# A nanobody against a bacterial monooxygenase, round by round

The surface we are looking at comprises a helical stretch rich in alanine, a loop with neighbouring prolines, and the strand that follows. It belongs to a bacterial antibiotic biosynthesis monooxygenase, and our binder was a nanobody. All structures and outcomes here came from computer prediction, and none was measured.

The target: MERREFLAALGTAAAVSSTSQVFAQTGGGSHQKVNVALFVRLEAKPGKEADVAEFLKGGLPLAEAEPATIAWFGVRLGPSTFAIFDAFPDEAGRQAHLAGKVAAVLMAKAGDLLAEPPSIQKADVLASKLPG

The starting nanobody: EVQLVESGGGVVQPGRSLRLSCAASGFEFSIYRMSWVRQAPGKGLEWIGDIWHGRFPKYNPSLKSLVTISRDDSTNTLYLQMNSLRAEDTAIYYCAKRGIVDDSGFDLWGKGTLVTVSS

The predicted pose of the binder on its target:
């Protein structure tokens, strides 16, 4: 880790406080509006590509069990490159996912499956279209 | 109890080697990136490196030829091997836990172990 990244890590202390949108499911659609997301990049070891693909498929039931995980996509970007994109109403939902079973299983398997550590980036959702 | 406890510090002559240990308890050690950080007298914190799953060590470029970070997930222990020690390596050495998200801060620290490199 470079010195600038280290200094930034030292400064990250407080939980992000956000206004939770608590909805009864109202009008128009089956989903709450999503406001935050994660983008996860996974690089498979040589020879482990099929195992990573199966791992991602196996993640769907775990993601479906998470009430605050509104959208979840396991995708393949290339022969050895995979990703997860998922989206949540707010920071509390994102933190629940990060503390949940999908993340735990990924981190437990990553050393066996991946050529490098997962990249897990927080993102703000600027615009979204979900089924409705 | 969730904690990190460093050990292995002490007084060592220049040019010698030293191995530090950090015992972790109270959390699922194997899923977290673990780091070594040091603070020399009168200086700020200096990142030494981190490691994830015993396979992905990363080092401060200025230190990478002098240190090796390893971990044993079966004993929940993080290690720092330091070689060719110099007086400027005198510092308190801390073990720290990071979150799994890129750019996560350190959310758990040990109390440190003092290393003094002195003739």
């Amino acid at each position: 880790m470079e010195r600038r990244e280290f200094l930034a890590a030292l400064g990250t202390a407080a939980a992000v406080s956000s206004t939770s949108q608590v909805f009864a499911q109202t009008g128009g659609g089956s989903h709450q509006k999503v406001n935050v997301a994660l983008f996860v990049r996974l690089e498979a070891k040589p020879g482990k590509e099929a195992d990573v693909a199966e791992f991602l498929k196996g993640g769907l039931p775990l993601a479906e069990a998470e009430p605050a995980t509104i959208a979840w996509f396991g995708v393949r970007l290339g022969p050895s490159t995979f990703a997860i994109f998922d989206a949540f109403p707010d920071e509390a939902g994102r933190q629940a996912h990060l503390a949940g079973k999908v993340a735990a299983v990924l981190m437990a398997k990553a050393g066996d499956l991946l050529a490098e550590p997962p990249s897990i980036q927080k993102a703000d959702v600027l615009a979204s279209k979900l089924p409705g | 109890e969730v904690q990190l406890v460093e050990s292995g510090g002490g007084v060592v002559q220049p040019g010698r080697s030293l191995r530090l240990s950090c015992a972790a308890s109270g959390f699922e050690f194997s899923i977290y990136r673990m780091s070594w950080v040091r603070q020399a007298p009168g200086k700020g914190l200096e990142w030494i490196g981190d490691i994830w799953h015993g396979r992905f060590p990363k080092y401060n470029p200025s230190l990478k030829s002098l240190v090796t970070i390893s971990r044993d997930d079966s004993t929940n222990t993080l290690y720092l091997q330091m070689n060719s020690l110099r007086a400027e390596d005198t510092a308190i050495y801390y073990c720290a836990k990071r979150g799994i998200v890129d750019d996560s801060g350190f959310d758990l620290w040990g109390k440190g172990t003092l290393v003094t490199v002195s003739s």

Numbering runs sequentially along each chain, without an antibody scheme. Each round was built on the running best and compared with it.

## 1. Position 102

We began in the binder's CDR3, with serine in place of Asp102. The aspartate had lain against the target's strand, hydrogen bonding to Ser119 and the backbone of Ile120. The modelled interaction got weaker, and the variant could not be placed reliably. Serine probably lacked the reach or charge to maintain that network.

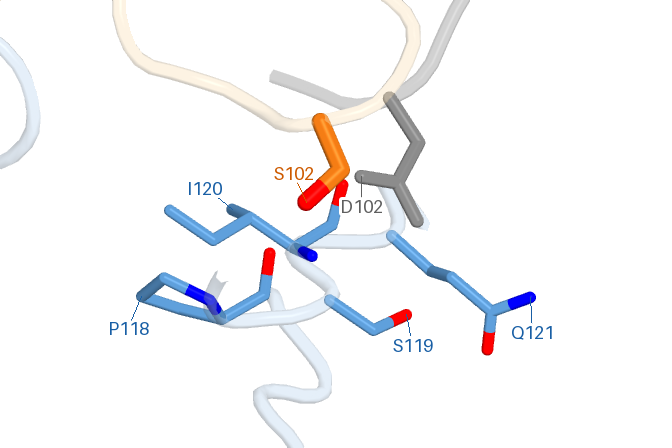
Serine (orange) in place of Asp102 (gray), laid onto the earlier pose beside target Ser119 and Ile120 (blue). Here and below, any dashes link polar atoms that lie close in one sampled model; only those that persist from model to model count as bonds in the text.

## 2. Positions 56 and 106

This round paired tryptophan in place of Phe56, in CDR2, with serine in place of Phe106, in CDR3. Phe56 had touched target Glu116 and Pro117, while Phe106 had touched target Phe6, Ala9 and Leu10. The predicted effect was negative. No dependable pose emerged, and neither substitution could be blamed alone.

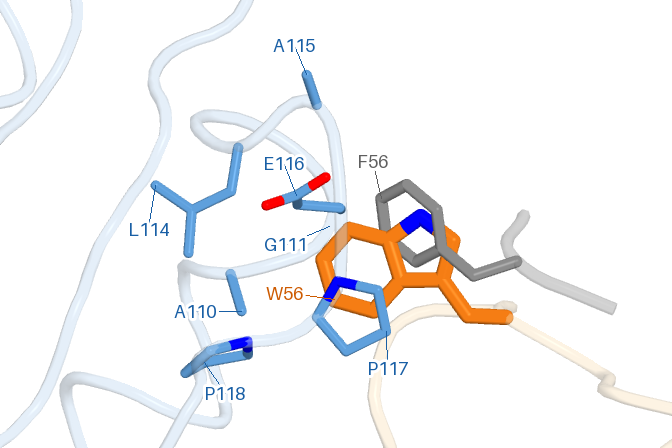
Tryptophan in place of Phe56, near target Glu116 and Pro117.

## 3. Position 100

Next came tyrosine in place of Ile100, a CDR3 residue nestled against the target's Leu98, Met107 and Ile120. This weakened the modelled interaction and left the pose uncertain. Perhaps the hydroxyl was poorly accommodated among those nonpolar side chains.

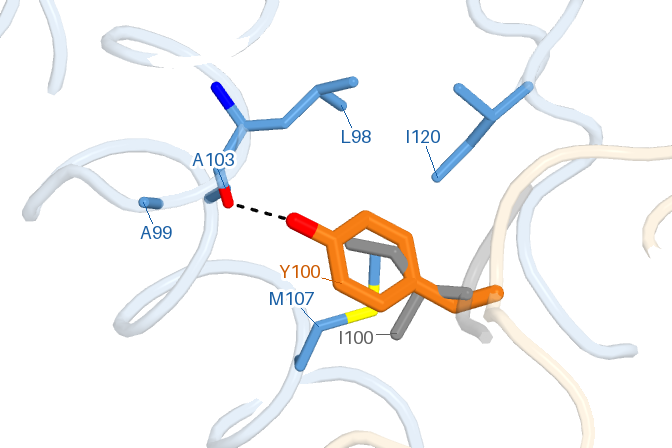
Tyrosine in place of Ile100, with target Leu98, Met107 and Ile120.

## 4. Position 101

One residue along, the binder received phenylalanine in place of Val101, which had contacted target Leu98, Ile120 and Lys122. The effect was predicted to be negative. Without a trustworthy pose, we could only suspect that the ring was too bulky.

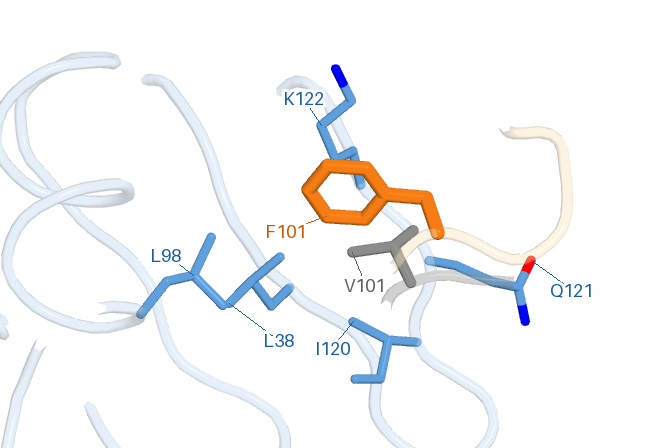
Phenylalanine in place of Val101, with target Leu98, Ile120 and Lys122.

## 5. Position 100

What about leucine in place of Ile100, facing target Leu98, Met107 and Ile120? The modelled interaction was essentially unchanged, so the starting design remained the running best. Leucine retained only Met107, and the binder's His53 lost target Ala108. Similar size and greasiness may have made it an adequate stand-in.

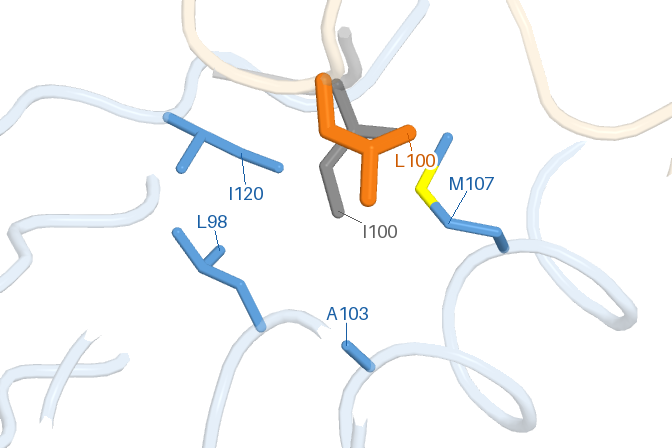
Leucine in place of Ile100, near target Leu98, Met107 and Ile120.

## 6. Position 52

In CDR2, Trp52 rested on the target's Met107, Ala110, Pro117 and Pro118, bridging helix and loop. With alanine in place of Trp52, the modelled interaction got weaker. The binder had no well-defined placement, plausibly because a methyl group could not span that surface.

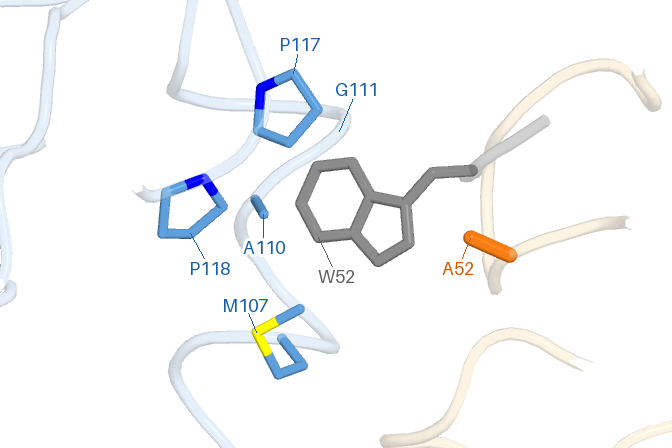
Alanine in place of Trp52, with target Met107, Ala110, Pro117 and Pro118.

## 7. Position 52

The same bridge between helix and loop then received phenylalanine in place of Trp52. The predicted effect was positive, and this became the running best. Phenylalanine kept all of tryptophan's partners, while binder His53 gained a hydrogen bond to the backbone of target Ala108. The smaller ring may have let CDR2 settle more comfortably.

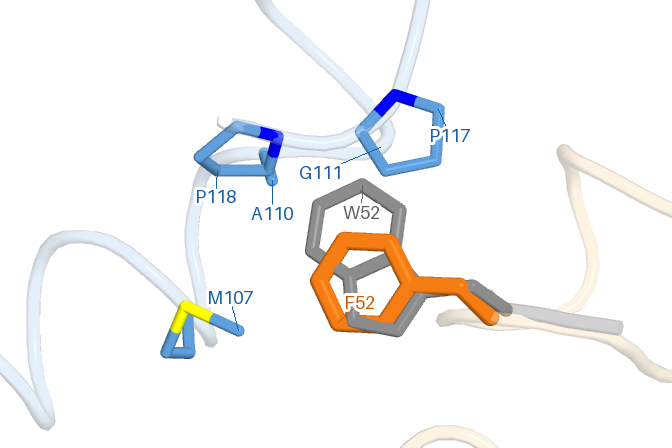
Phenylalanine in place of Trp52, with target Met107, Ala110, Pro117 and Pro118.

## 8. Position 52

Leucine in place of Phe52 followed, replacing the ring that lay on target Met107, Ala110, Pro117 and Pro118. The modelled interaction weakened, with no reliable pose. Hydrophobicity alone was apparently insufficient here, suggesting a need for a flat aromatic face, which often stacks well on proline.

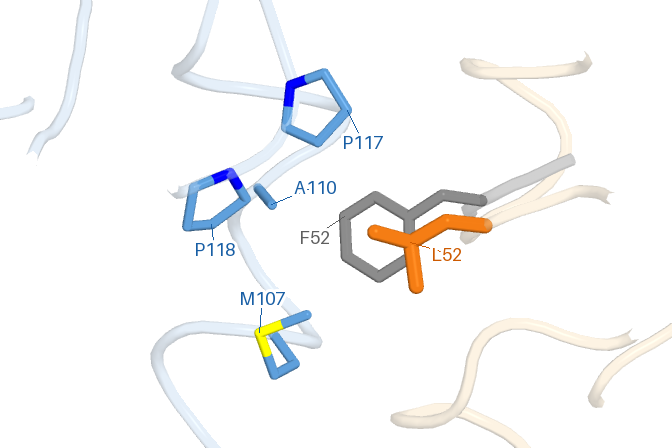
Leucine in place of Phe52, near target Met107, Pro117 and Pro118.

## 9. Position 100

Back in CDR3, this round put serine in place of Ile100, opposite target Leu98, Met107 and Ile120. The predicted effect was strongly negative, and the arrangement of the complex was unresolved. A small polar side chain presumably left that greasy patch uncovered.

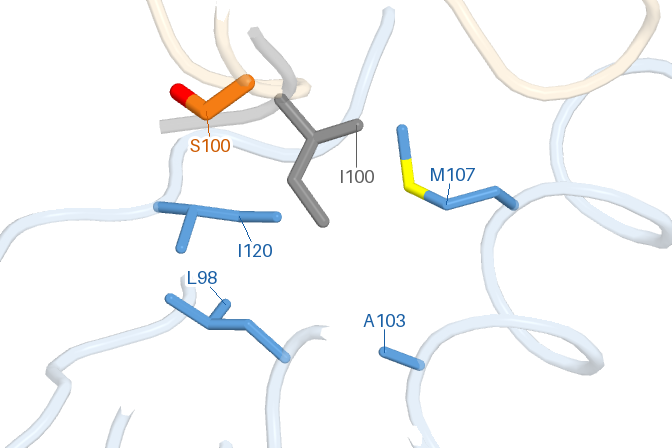
Serine in place of Ile100, laid onto the earlier pose beside target Leu98, Met107 and Ile120.

## 10. Positions 31 and 52

Here we had leucine in place of Ile31, in CDR1, together with valine in place of Phe52. Both old residues had touched target Met107, and Phe52 also reached Ala110 and the prolines. The modelled interaction became far weaker, yielding no credible pose. Losing the ring was a likely contributor, given the earlier rounds, but the substitution at 31 was never tested alone.

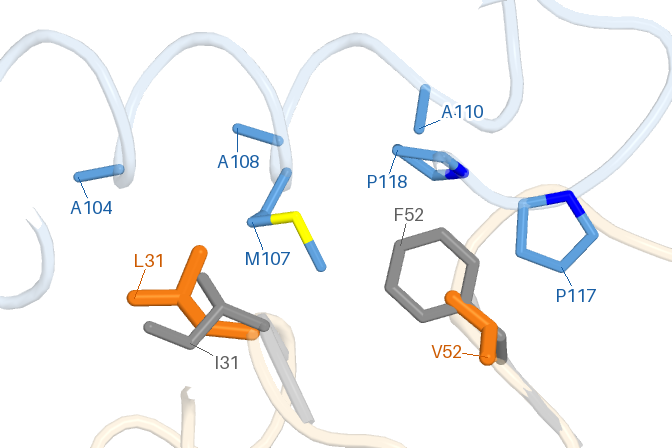
Leucine in place of Ile31 and valine in place of Phe52, laid onto the earlier pose near target Met107 and Pro117.

## 11. Position 100

Valine in place of Ile100 trimmed one carbon from the side chain contacting target Leu98, Met107 and Ile120. The predicted effect was negative. Valine touched only Leu98, so it was probably too short to reach the methionine that leucine had retained.

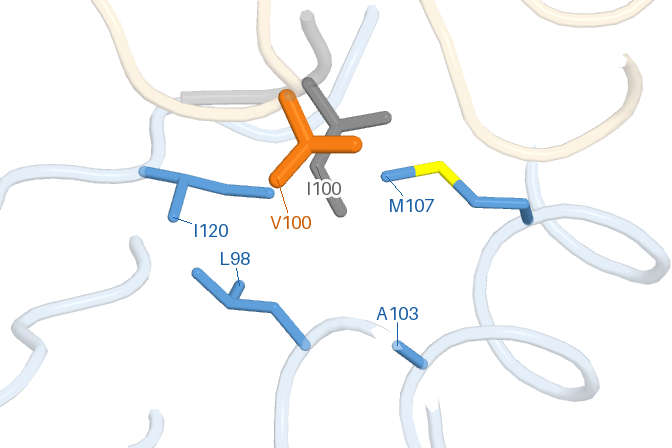
Valine in place of Ile100, with target Leu98, Met107 and Ile120.

## 12. Position 100

Phenylalanine in place of Ile100 presented a ring to those same target residues. The modelled interaction got stronger, and the substitution was carried forward. The ring lay on target Ala103 and Met107, giving up Leu98 and Ile120. Binder Ile31 gained target Ala104 and Ala108, although binder His53 lost its hydrogen bond to Ala108. A large nonpolar ring seemed to suit the helix. That cast suspicion on tyrosine's hydroxyl, though tyrosine had been tested with Trp52 still present.

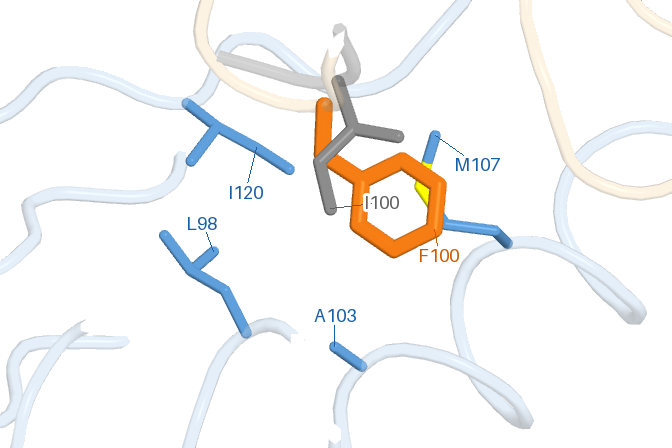
Phenylalanine in place of Ile100, near target Ala103 and Met107.

## 13. Position 56

By now the binder's Phe56 lay along target Gly111, Ala115, Glu116 and Pro117. With tyrosine in place of Phe56, the predicted effect was negative. Tyrosine kept those partners and added hydrogen bonds to the backbones of target Ala110 and Leu114, so the contacts did not explain the result. Stripping water from the hydroxyl may have cost more than those bonds repaid.

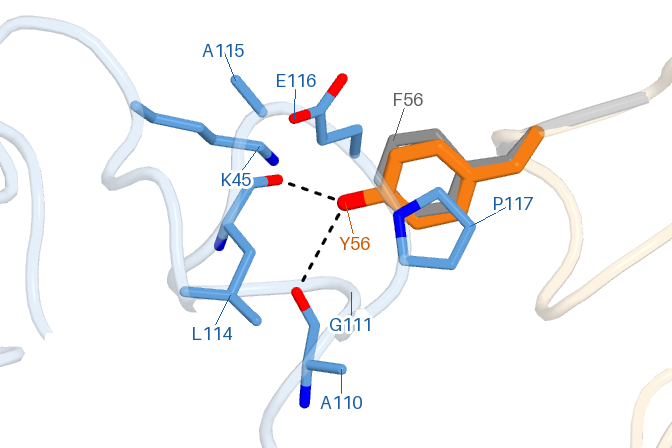
Tyrosine in place of Phe56, with the old binder laid onto the new pose, near target Ala110, Leu114 and Pro117.

## 14. Positions 55 and 101

This round combined isoleucine in place of Arg55, in CDR2, with threonine in place of Val101. The arginine had touched target Gly111 and hydrogen bonded to its backbone, but sat near the like charge of target Lys45. The valine had contacted target Leu98, Ile120 and Lys122. The modelled interaction strengthened, and both substitutions entered the running best.

In a shifted pose, Ile55 touched target Gly111, Ala115, Glu116 and Pro117, while Thr101 kept valine's partners. Binder Arg33 reached target Pro117, and the backbone of binder Gly54 hydrogen bonded to Lys45. The binder's Phe52, His53 and Phe56 lost target Pro118, Gly111 and Ala115, respectively. Relief of charge repulsion was a plausible reason, but neither substitution was isolated.

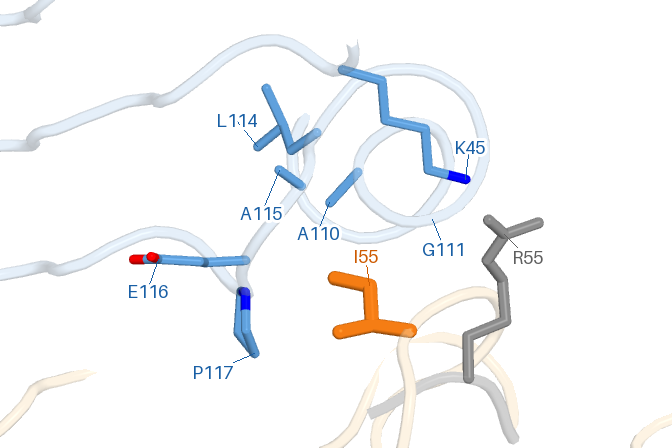
Isoleucine in place of Arg55, near target Lys45, Gly111 and Glu116.

## 15. Position 57

Then came isoleucine in place of Pro57, a CDR2 residue without a consistent target contact. The predicted effect was positive, and the substitution was kept. Isoleucine made no lasting contact either, but the pose moved. Binder His53 gained target Ala108, Ala110 and Gly111, while the new contacts of binder Arg33 and Gly54 disappeared and Ile55 left target Ala115. The effect was probably indirect, with the removal of proline freeing the loop's backbone.

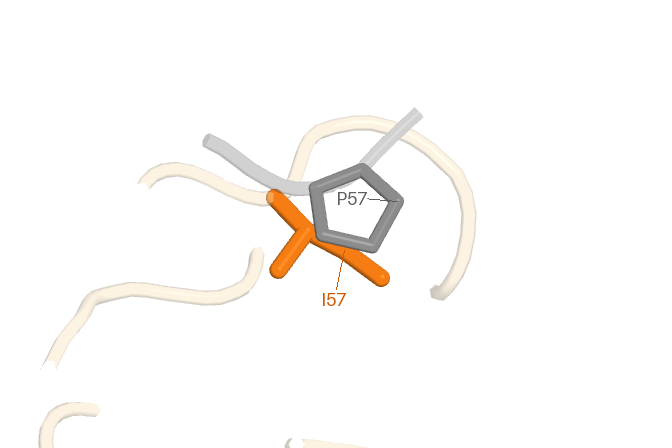
Isoleucine in place of Pro57, with no target residue near enough to be drawn.

## What this target wanted

The best design overall carried Phe52, Ile55, Ile57, Phe100 and Thr101, and its modelled interaction was far stronger than that of the start, with a confidently predicted interface.

Its sequence: EVQLVESGGGVVQPGRSLRLSCAASGFEFSIYRMSWVRQAPGKGLEWIGDIFHGIFIKYNPSLKSLVTISRDDSTNTLYLQMNSLRAEDTAIYYCAKRGFTDDSGFDLWGKGTLVTVSS

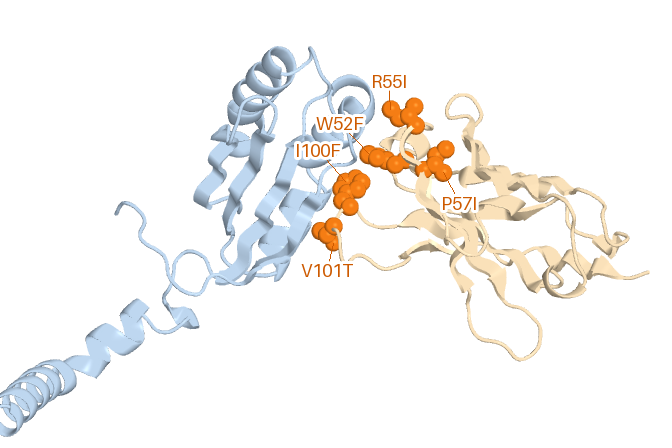
The final complex, with the target pale blue, the binder pale orange and side chains that differ from the start as orange spheres.

The predictions favored nonpolar packing around the target's Met107, supplied by binder positions 31, 52 and 100. Position 31 remained isoleucine. Position 52 did best with an aromatic ring, phenylalanine ahead of tryptophan. Position 100 preferred a large hydrophobe, with phenylalanine ahead of isoleucine and leucine.

Along the target's strand, the predictions favored the binder's hydrogen-bonding Asp102 beside a compact, branched residue at 101. Over the target's loop, they favored phenylalanine at binder position 56, supported by isoleucine over proline at 57 and, less certainly, an uncharged residue at 55.

They argued against small or aliphatic side chains at 52, short ones at 100, a bulky ring at 101, serine at 102, and tyrosine at 56 or 100. Extra hydrogen bonds alone did not guarantee a stronger modelled interaction.